The surface this minibinder covers is mostly β-strand, with hydrophobic side chains between exposed strand edges. It belongs to a DUF6941 family protein from Priestia, possibly a single domain of it.

Target sequence: MAKISSIIVSEDTFNNENEMIIKNPYTIITPYAVPGNFSFVLTFSMIELQPGTSYSLEINIQNPHGENIREPGIIDFDYQPSPEEKTRSRDSASLSLNFKNVVFKEEGLHTFYVELKGHNRKELEIPVFSLVQ

Starting binder: MRVRRRFRIVIDPDSDGPAEIEDLDTGEVREVEFIEEDGDEWAEFVIDVDDDDVDSVEVVIEVPGPDGENDEYNLTFGPPRRLVLRVRRPRRRR

In silico complex, binder last:
């Protein structure tokens, strides 16, 4: 069954030839002030994708009260493999989402999530605190 | 030899025009109209690949936001013959 296998929030994620490189995974997000903005990269992977099956992703961030801080990102996709790939019908994908200037209105524990609808959801909790107290 | 096909999609929630997809290898740009479904607007992008030398398809979806927010979805798939992406246009947060 298709599923989301991992989720990471970091300063940067990029591909170097055949390598994905994740720079500075965050254990805390520290905008200069709160309310304030912060940029980061959300990286996740999906495994055991079946060709010809439609999938729906939902991505967002929840504040300490469980409320979404922005409109969810929603992407539906399906794909057909080349005709030559008939016997190995399970694929994987890695996605990175660059979020620039996301506004955090509150301090405290936030939840970053990716949901593959009908399959599973991965969450990552990261505290948010201002640099300036 | 590894060949990647690269595409760029722009979904602007503040524009009343169509979405756009650019083939970054050829420079061709195509407009895609939004379709309303259940109160949401969707743009559907079909990417066909019929070159046997292609080993991946990369798609960058840019979604500008208010006040300098910008989301960039970087998707990489193995070598599909056909990829269908449906992207919901975000609504303004109120």
């Amino acid at each position: 069954m298709a599923k989301i296998s991992s989720i990471i929030v970091s300063e940067d994620t990029f591909n170097n030839e055949n390598e994905m490189i994740i720079k500075n995974p965050y254990t805390i997000i520290t905008p200069y002030a709160v309310p304030g903005n912060f940029s980061f990269v959300l990286t996740f992977s999906m495994i055991e994708l079946q060709p010809g099956t439609s999938y729906s992703l939902e991505i967002n961030i929840q504040n300490p009260h469980g409320e979404n801080i922005r409109e969810p990102g929603i992407i539906d996709f399906d794909y057909q493999p080349s005709p030559e790939e008939k016997t190995r019908s399970r694929d994987s994908a890695s996605l990175s989402l660059n979020f620039k200037n996301v506004v955090f209105k509150e301090e405290g524990l936030h939840t970053f999530y990716v949901e593959l609808k009908g399959h599973n959801r991965k969450e990552l909790e990261i505290p948010v605190f201002s640099l300036v107290q | 030899m590894r060949v990647r096909r690269r595409f760029r999609i722009v979904i602007d929630p503040d524009s009343d025009g169509p979405a756009e997809i650019e083939d970054l290898d050829t420079g061709e740009v195509r407009e895609v109209e939004f379709i309303e479904e259940d109160g949401d607007e969707w743009a559907e992008f079909v990417i066909d690949v019929d070159d046997d030398d292609v080993d991946s398809v990369e798609v960058v979806i840019e979604v500008p936001g208010p006040d300098g927010e910008n989301d960039e979805y970087n998707l990489t798939f193995g070598p599909p013959r056909r990829l269908v992406l449906r992207v919901r246009r975000p609504r303004r947060r109120r």

Binder strand 7 pairs with the target backbone from S96 to K100, and strand 8 with the stretch from I74 to Q80. All structures and binding changes here are computed, with nothing measured at the bench. Each candidate is compared with the reference, the best design so far. Residues are the binder's unless marked as the target's.

## Candidate 1

What does N70->H + D71->L + F77->D do to the starting design?

Prediction: Strongly deleterious. H70 loses backbone pairing with target K100, and L71 cannot keep the salt bridge to target R70. D77 gives up packing on target F77, plausibly because a charge suits that hydrophobic patch poorly.

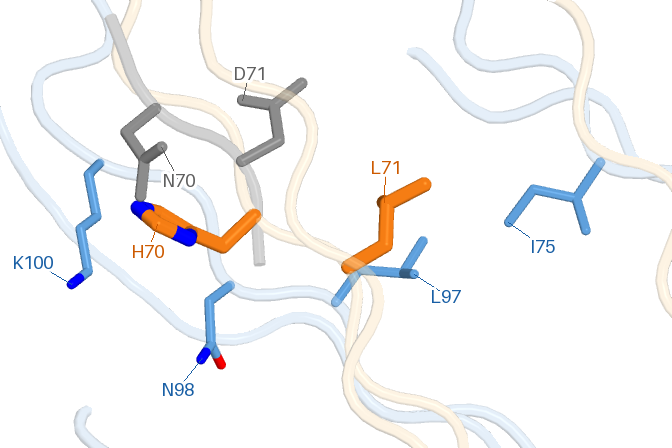
D71->L and N70->H near target L97, N98 and K100, with the old binder overlaid on the new pose (old side chains gray, new orange, target residues blue). Only one of the repeated predictions is pictured each time, with dashes for its possible hydrogen bonds; only those that persist from model to model count as bonds in the text.

## Candidate 2

How does L85->R + R91->K fare?

Prediction: The pair is strongly deleterious, and no reliable complex emerges. L85 rested against target F77, so a charge there is a likelier culprit than the conservative edit at peripheral position 91.

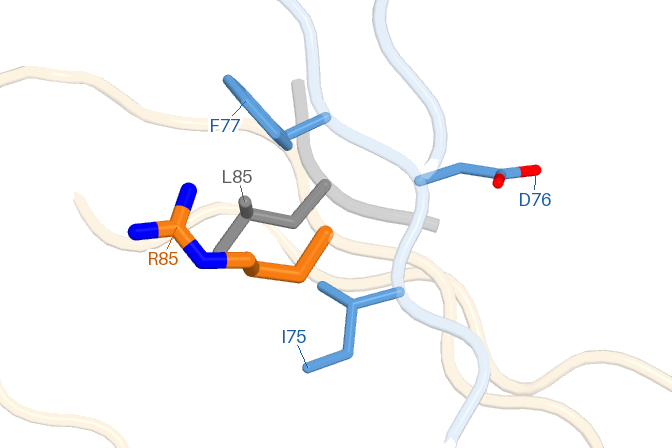
L85->R beside target I75, D76 and F77.

## Candidate 3

What follows from G68->A + F77->V + R91->A?

Prediction: The effect is strongly deleterious. A68 keeps its backbone hydrogen bond to target N101, and A91 gains one to target E71. V77, however, packs on target Y79 instead of target F77, perhaps too short to replace the aromatic ring.

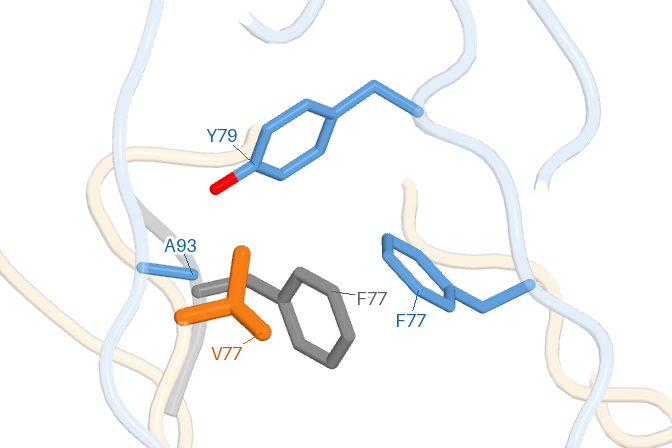
F77->V with target F77, Y79 and A93.

## Candidate 4

What about E72->D + N74->Q?

Prediction: These edits are deleterious. D72 gains a salt bridge to target K100 but loses its hydrogen bonds to target N98, while Q74 no longer pairs with target S96. The new charge pair apparently cannot make up for a loosened strand.

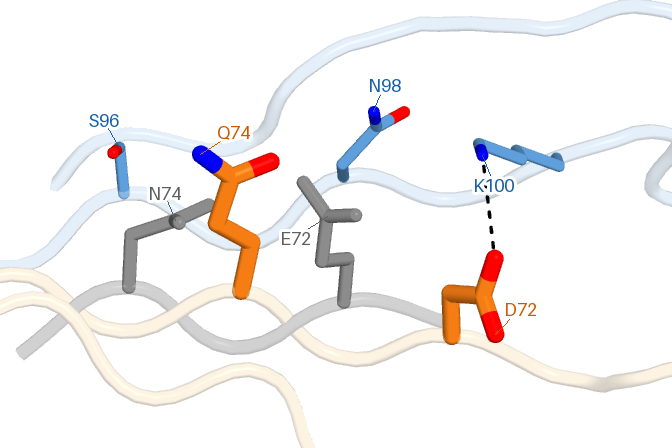
E72->D and N74->Q opposite target S96, N98 and K100.

## Candidate 5

How does E69->F + F77->W + R88->K compare?

Prediction: It is strongly deleterious, although F69 packs on target N101 and W77 on target F77 and L95. K88 still touches target I74 but loses the salt bridge to target E71 and the hydrogen bonds to target P72 and I74. Those losses may outweigh the added packing.

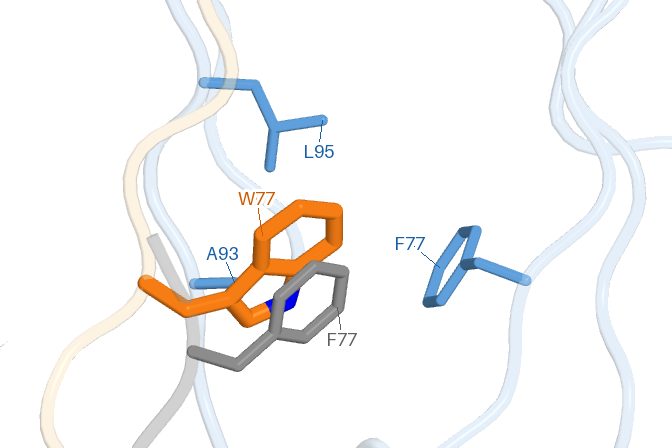
F77->W with target F77, A93 and L95.

## Candidate 6

What is expected of R82->E + L83->Q?

Prediction: A strongly deleterious result, with the binder's placement left uncertain. R82 paired with target Q80 and lay against it. A glutamate might be repelled by nearby target D78, though no dependable structure supports this.

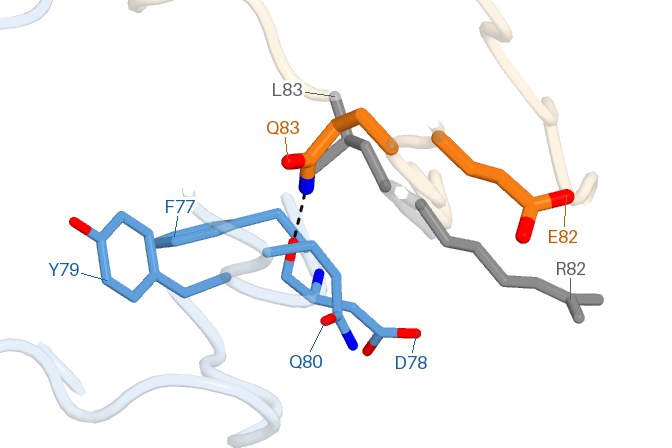
R82->E and L83->Q along target F77 to Q80.

## Candidate 7

Where does N74->Y + R91->A lead?

Prediction: The combination is deleterious. Y74 keeps backbone pairing with target S96 but lacks asparagine's extra hydrogen bond, and A91 remains marginal. N70 also stops pairing with target K100, suggesting that the strand's end shifts.

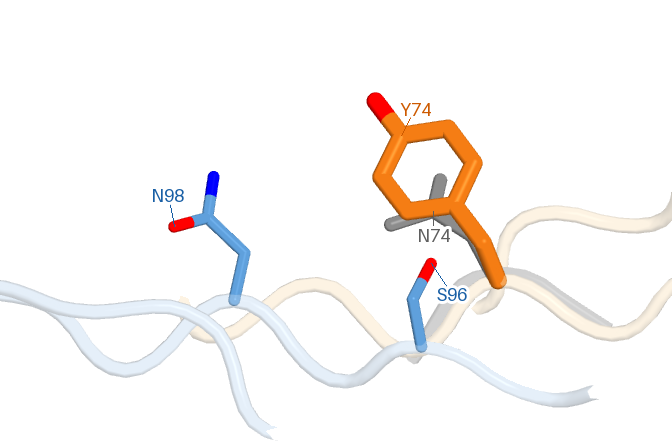
N74->Y near target S96 and N98.

## Candidate 8

What happens with R88->V + P90->N?

Prediction: This is strongly deleterious, and the model cannot dock the binder convincingly. P90 only grazed the target, whereas R88 engaged target E71, P72 and I74. Valine's lack of reach and charge is the likelier cause.

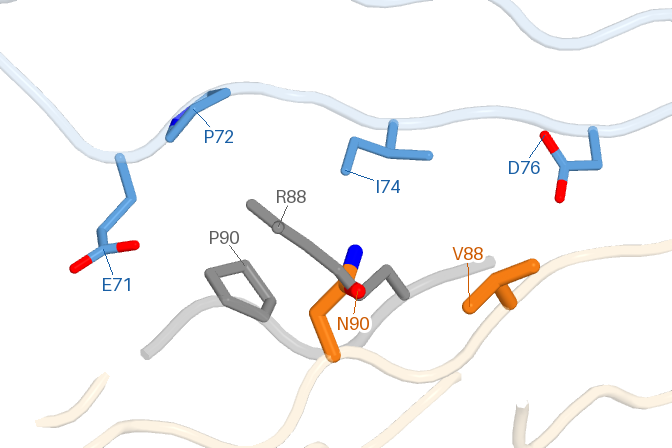
R88->V and P90->N near target E71, P72 and I74.

## Candidate 9

How does the binder respond to E69->T + Y73->V?

Prediction: The edits are strongly deleterious, leaving no trustworthy binding mode. E69 made only glancing contacts, but Y73 packed on target I75 and L97, a span that valine probably cannot cover.

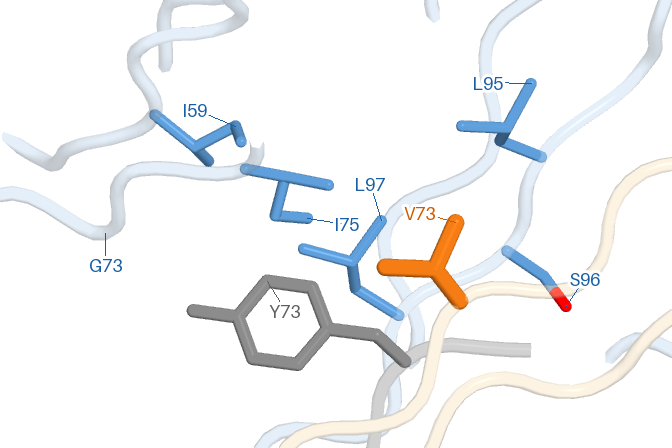
Y73->V with target I59, I75, L95 and L97.

## Candidate 10

What does D71->K + F77->M bring?

Prediction: It proves deleterious. K71 puts a positive charge beside target R70, although E69 takes over the salt bridge. M77 leaves target F77 for target Y79 and A93. Either repulsion or the displaced packing could be responsible.

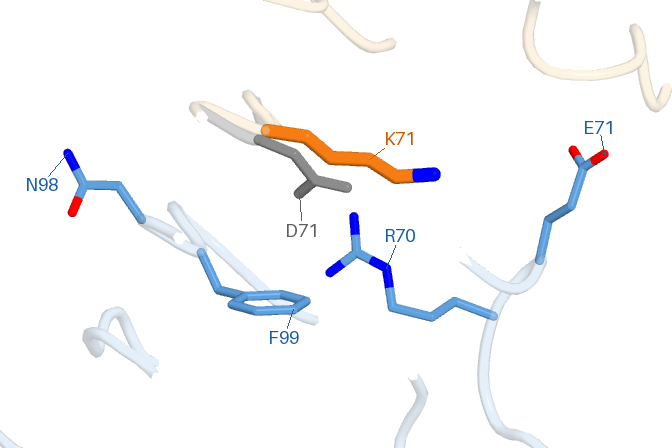
D71->K near target R70, E71 and F99.

## Candidate 11

What comes of E69->Q + T76->I + P80->A?

Prediction: The set is beneficial and becomes the reference. Once marginal, positions 69 and 76 now pack on target N101 and N15, respectively, while A80 preserves the contact with target Y79. Extra packing around intact strands may explain the gain, but no edit can be credited individually.

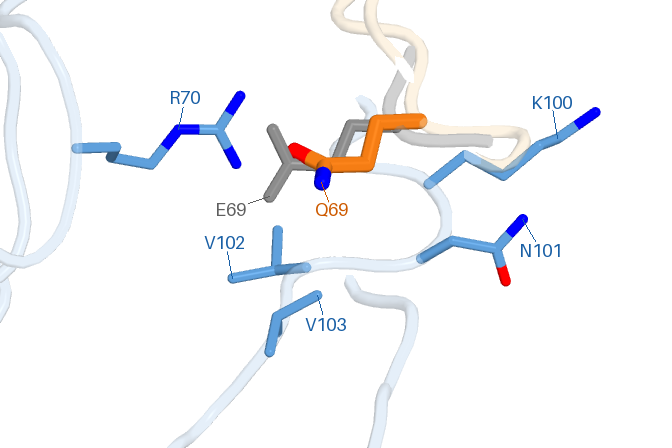
E69->Q with target R70 and K100 to V103.

## Candidate 12

How does Y73->V + P79->K affect the new reference?

Prediction: Its effect is strongly deleterious. K79 touches target E85 as proline did. V73 keeps target L97 but loses target I75, and W42 comes away from target I74. As in candidate 9, valine looks too small.

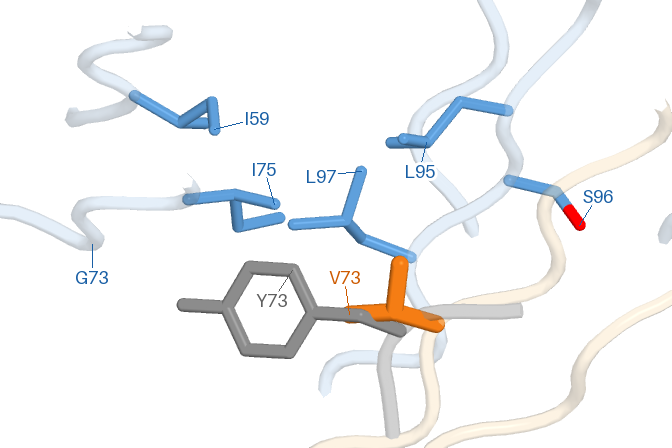
Y73->V with target I59, I75, L95 and L97.

## Candidate 13

What would W42->Y + N74->P do?

Prediction: It is strongly deleterious, with no credible bound arrangement. W42 covered target I74 and D76, and tyrosine offers less surface. Proline also lacks the backbone NH used in strand pairing, so it may break the link to target S96.

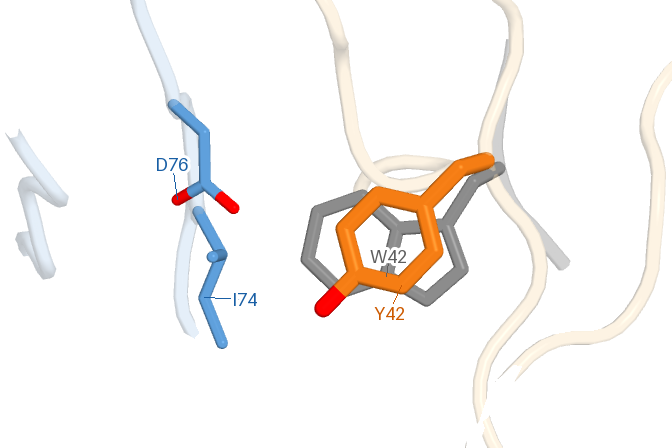
W42->Y near target I74 and D76, with the variant overlaid on the earlier design's pose.

## Candidate 14

How does D71->E + N74->D + I76->D turn out?

Prediction: Strongly deleterious. E71 retains the salt bridge to target R70, and D74 still pairs with target S96. D76 loses isoleucine's packing on target N15. Crowding acids along one strand may also cost something, but the contacts explain little of so large a drop.

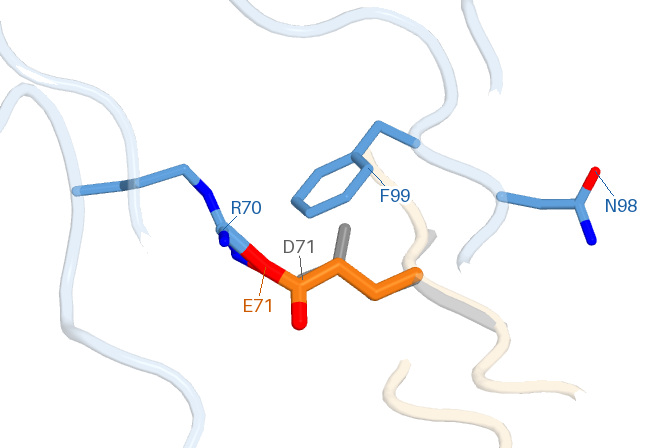
D71->E with target R70, N98 and F99.

## Candidate 15

What results from D67->Y + R82->K + L83->Y?

Prediction: The outcome is deleterious. Y67 stays marginal and Y83 gains packing on target Y79, but neither R81 nor K82 now pairs with target Q80. R86 also loses its salt bridge to target D76, suggesting that strand 8 is disturbed.

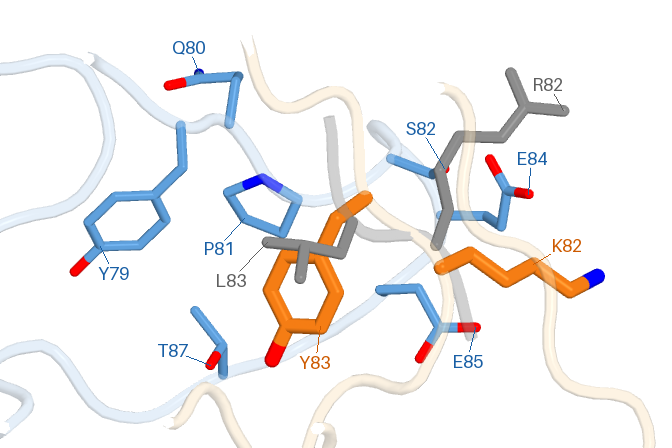
R82->K and L83->Y near target Y79 to S82, with the old binder overlaid on the new pose.

## Candidate 16

And L75->I + R86->K + R88->A?

Prediction: Together they are strongly deleterious. I75 still packs on target L95. K86 keeps backbone pairing with target D76 but not the salt bridge, and A88 loses its hold on target E71, P72 and I74. This acidic edge seems to suit arginine.

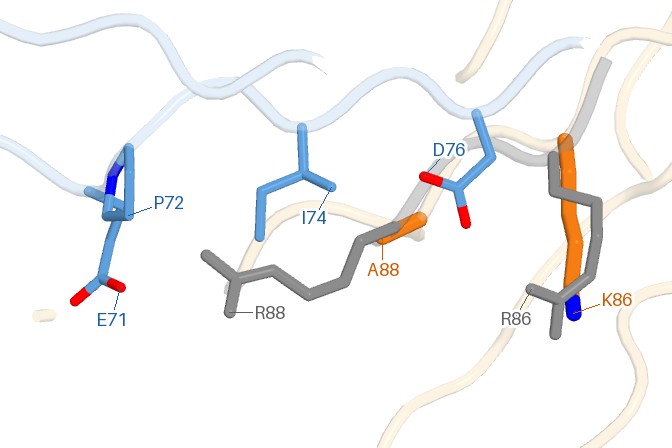
R86->K and R88->A facing target E71, P72, I74 and D76.

## Candidate 17

What is the effect of E72->V + P90->T?

Prediction: A strongly deleterious one. V72 loses both backbone and side-chain hydrogen bonding to target N98, and T90 drifts out of contact. G68 and Q69 also release target N101, so this end of strand 7 appears to peel away.

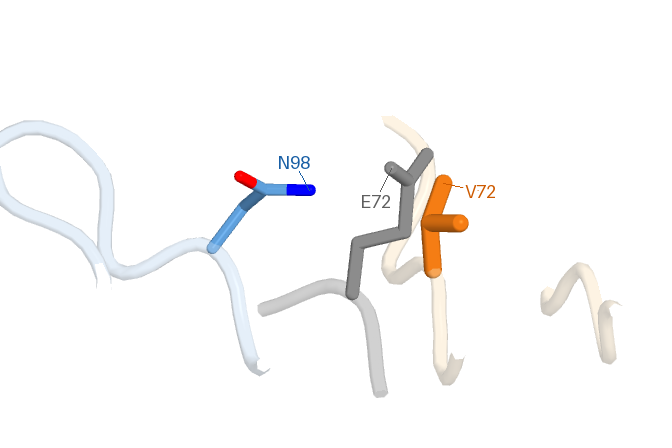
E72->V beside target N98.

## Candidate 18

How does G78->P + R81->T perform?

Prediction: The pair is beneficial and is carried forward as the reference. Where glycine scarcely touched the target, P78 packs on target Y79 and D91 and may stiffen the loop. T81 keeps pairing with target Q80 and adds a hydrogen bond to the backbone of target P81.

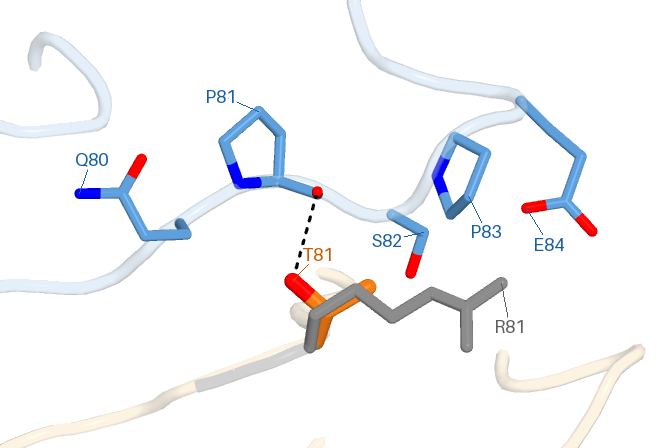
R81->T with target Q80 to E84.

## Candidate 19

What does F34->Y + T81->R change?

Prediction: These edits are beneficial and give the new reference. Restored R81 gives up the bond to target P81 but packs on target Q80 and P83, while R91 gains a backbone hydrogen bond to target E71. Position 34 makes no lasting contact before or after, so the source of the gain is unclear.

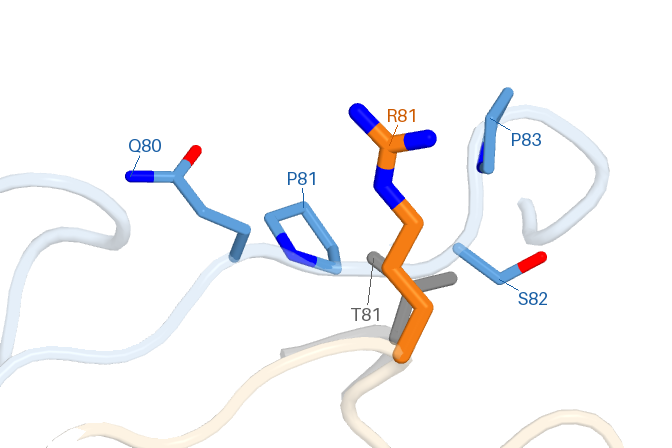
T81->R with target Q80 to P83.

## What the predictions favor

Candidate 19 is the best overall, predicted to be far better than the start, with a confidently modelled interface. It carries F34->Y + E69->Q + T76->I + G78->P + P80->A.

Final binder: MRVRRRFRIVIDPDSDGPAEIEDLDTGEVREVEYIEEDGDEWAEFVIDVDDDDVDSVEVVIEVPGPDGQNDEYNLIFPPARRLVLRVRRPRRRR

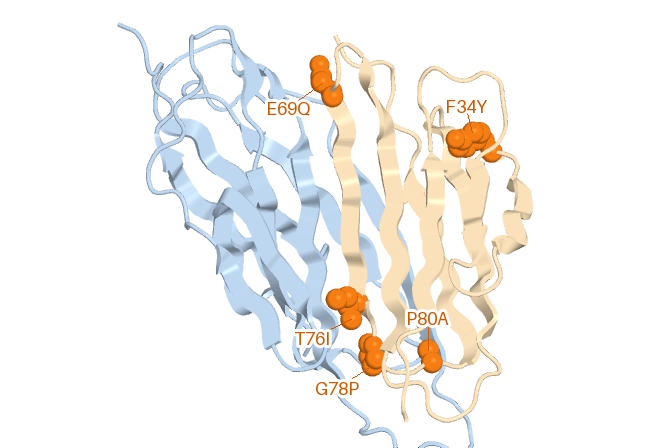
The final complex, with the target pale blue, the binder pale orange and side chains that differ from the start as orange spheres.

Because edits always came in groups, each position's preference is an inference. The predictions favor continuous backbone pairing on both target edges, through N70, E72, N74 and I76 on one side and R81, R82, V84, R86 and R88 on the other.

Between the edges, they favor large hydrophobic side chains: Y73 on target I75 and L97, L75 on target L95, and F77 on target F77, with leucine retained at 85. W42 covers target I74 and D76. Around this core, the favored charges are an acid at 71 for target R70 and arginines at 86 and 88 for target D76 and E71. Added packing from Q69, I76 and P78 accompanies the predicted gains.

The changes to avoid are shrinking Y73, replacing F77 or R88, placing a charge at 76, 77 or 85, putting proline within a paired strand, and trading backbone pairing for an isolated side-chain contact.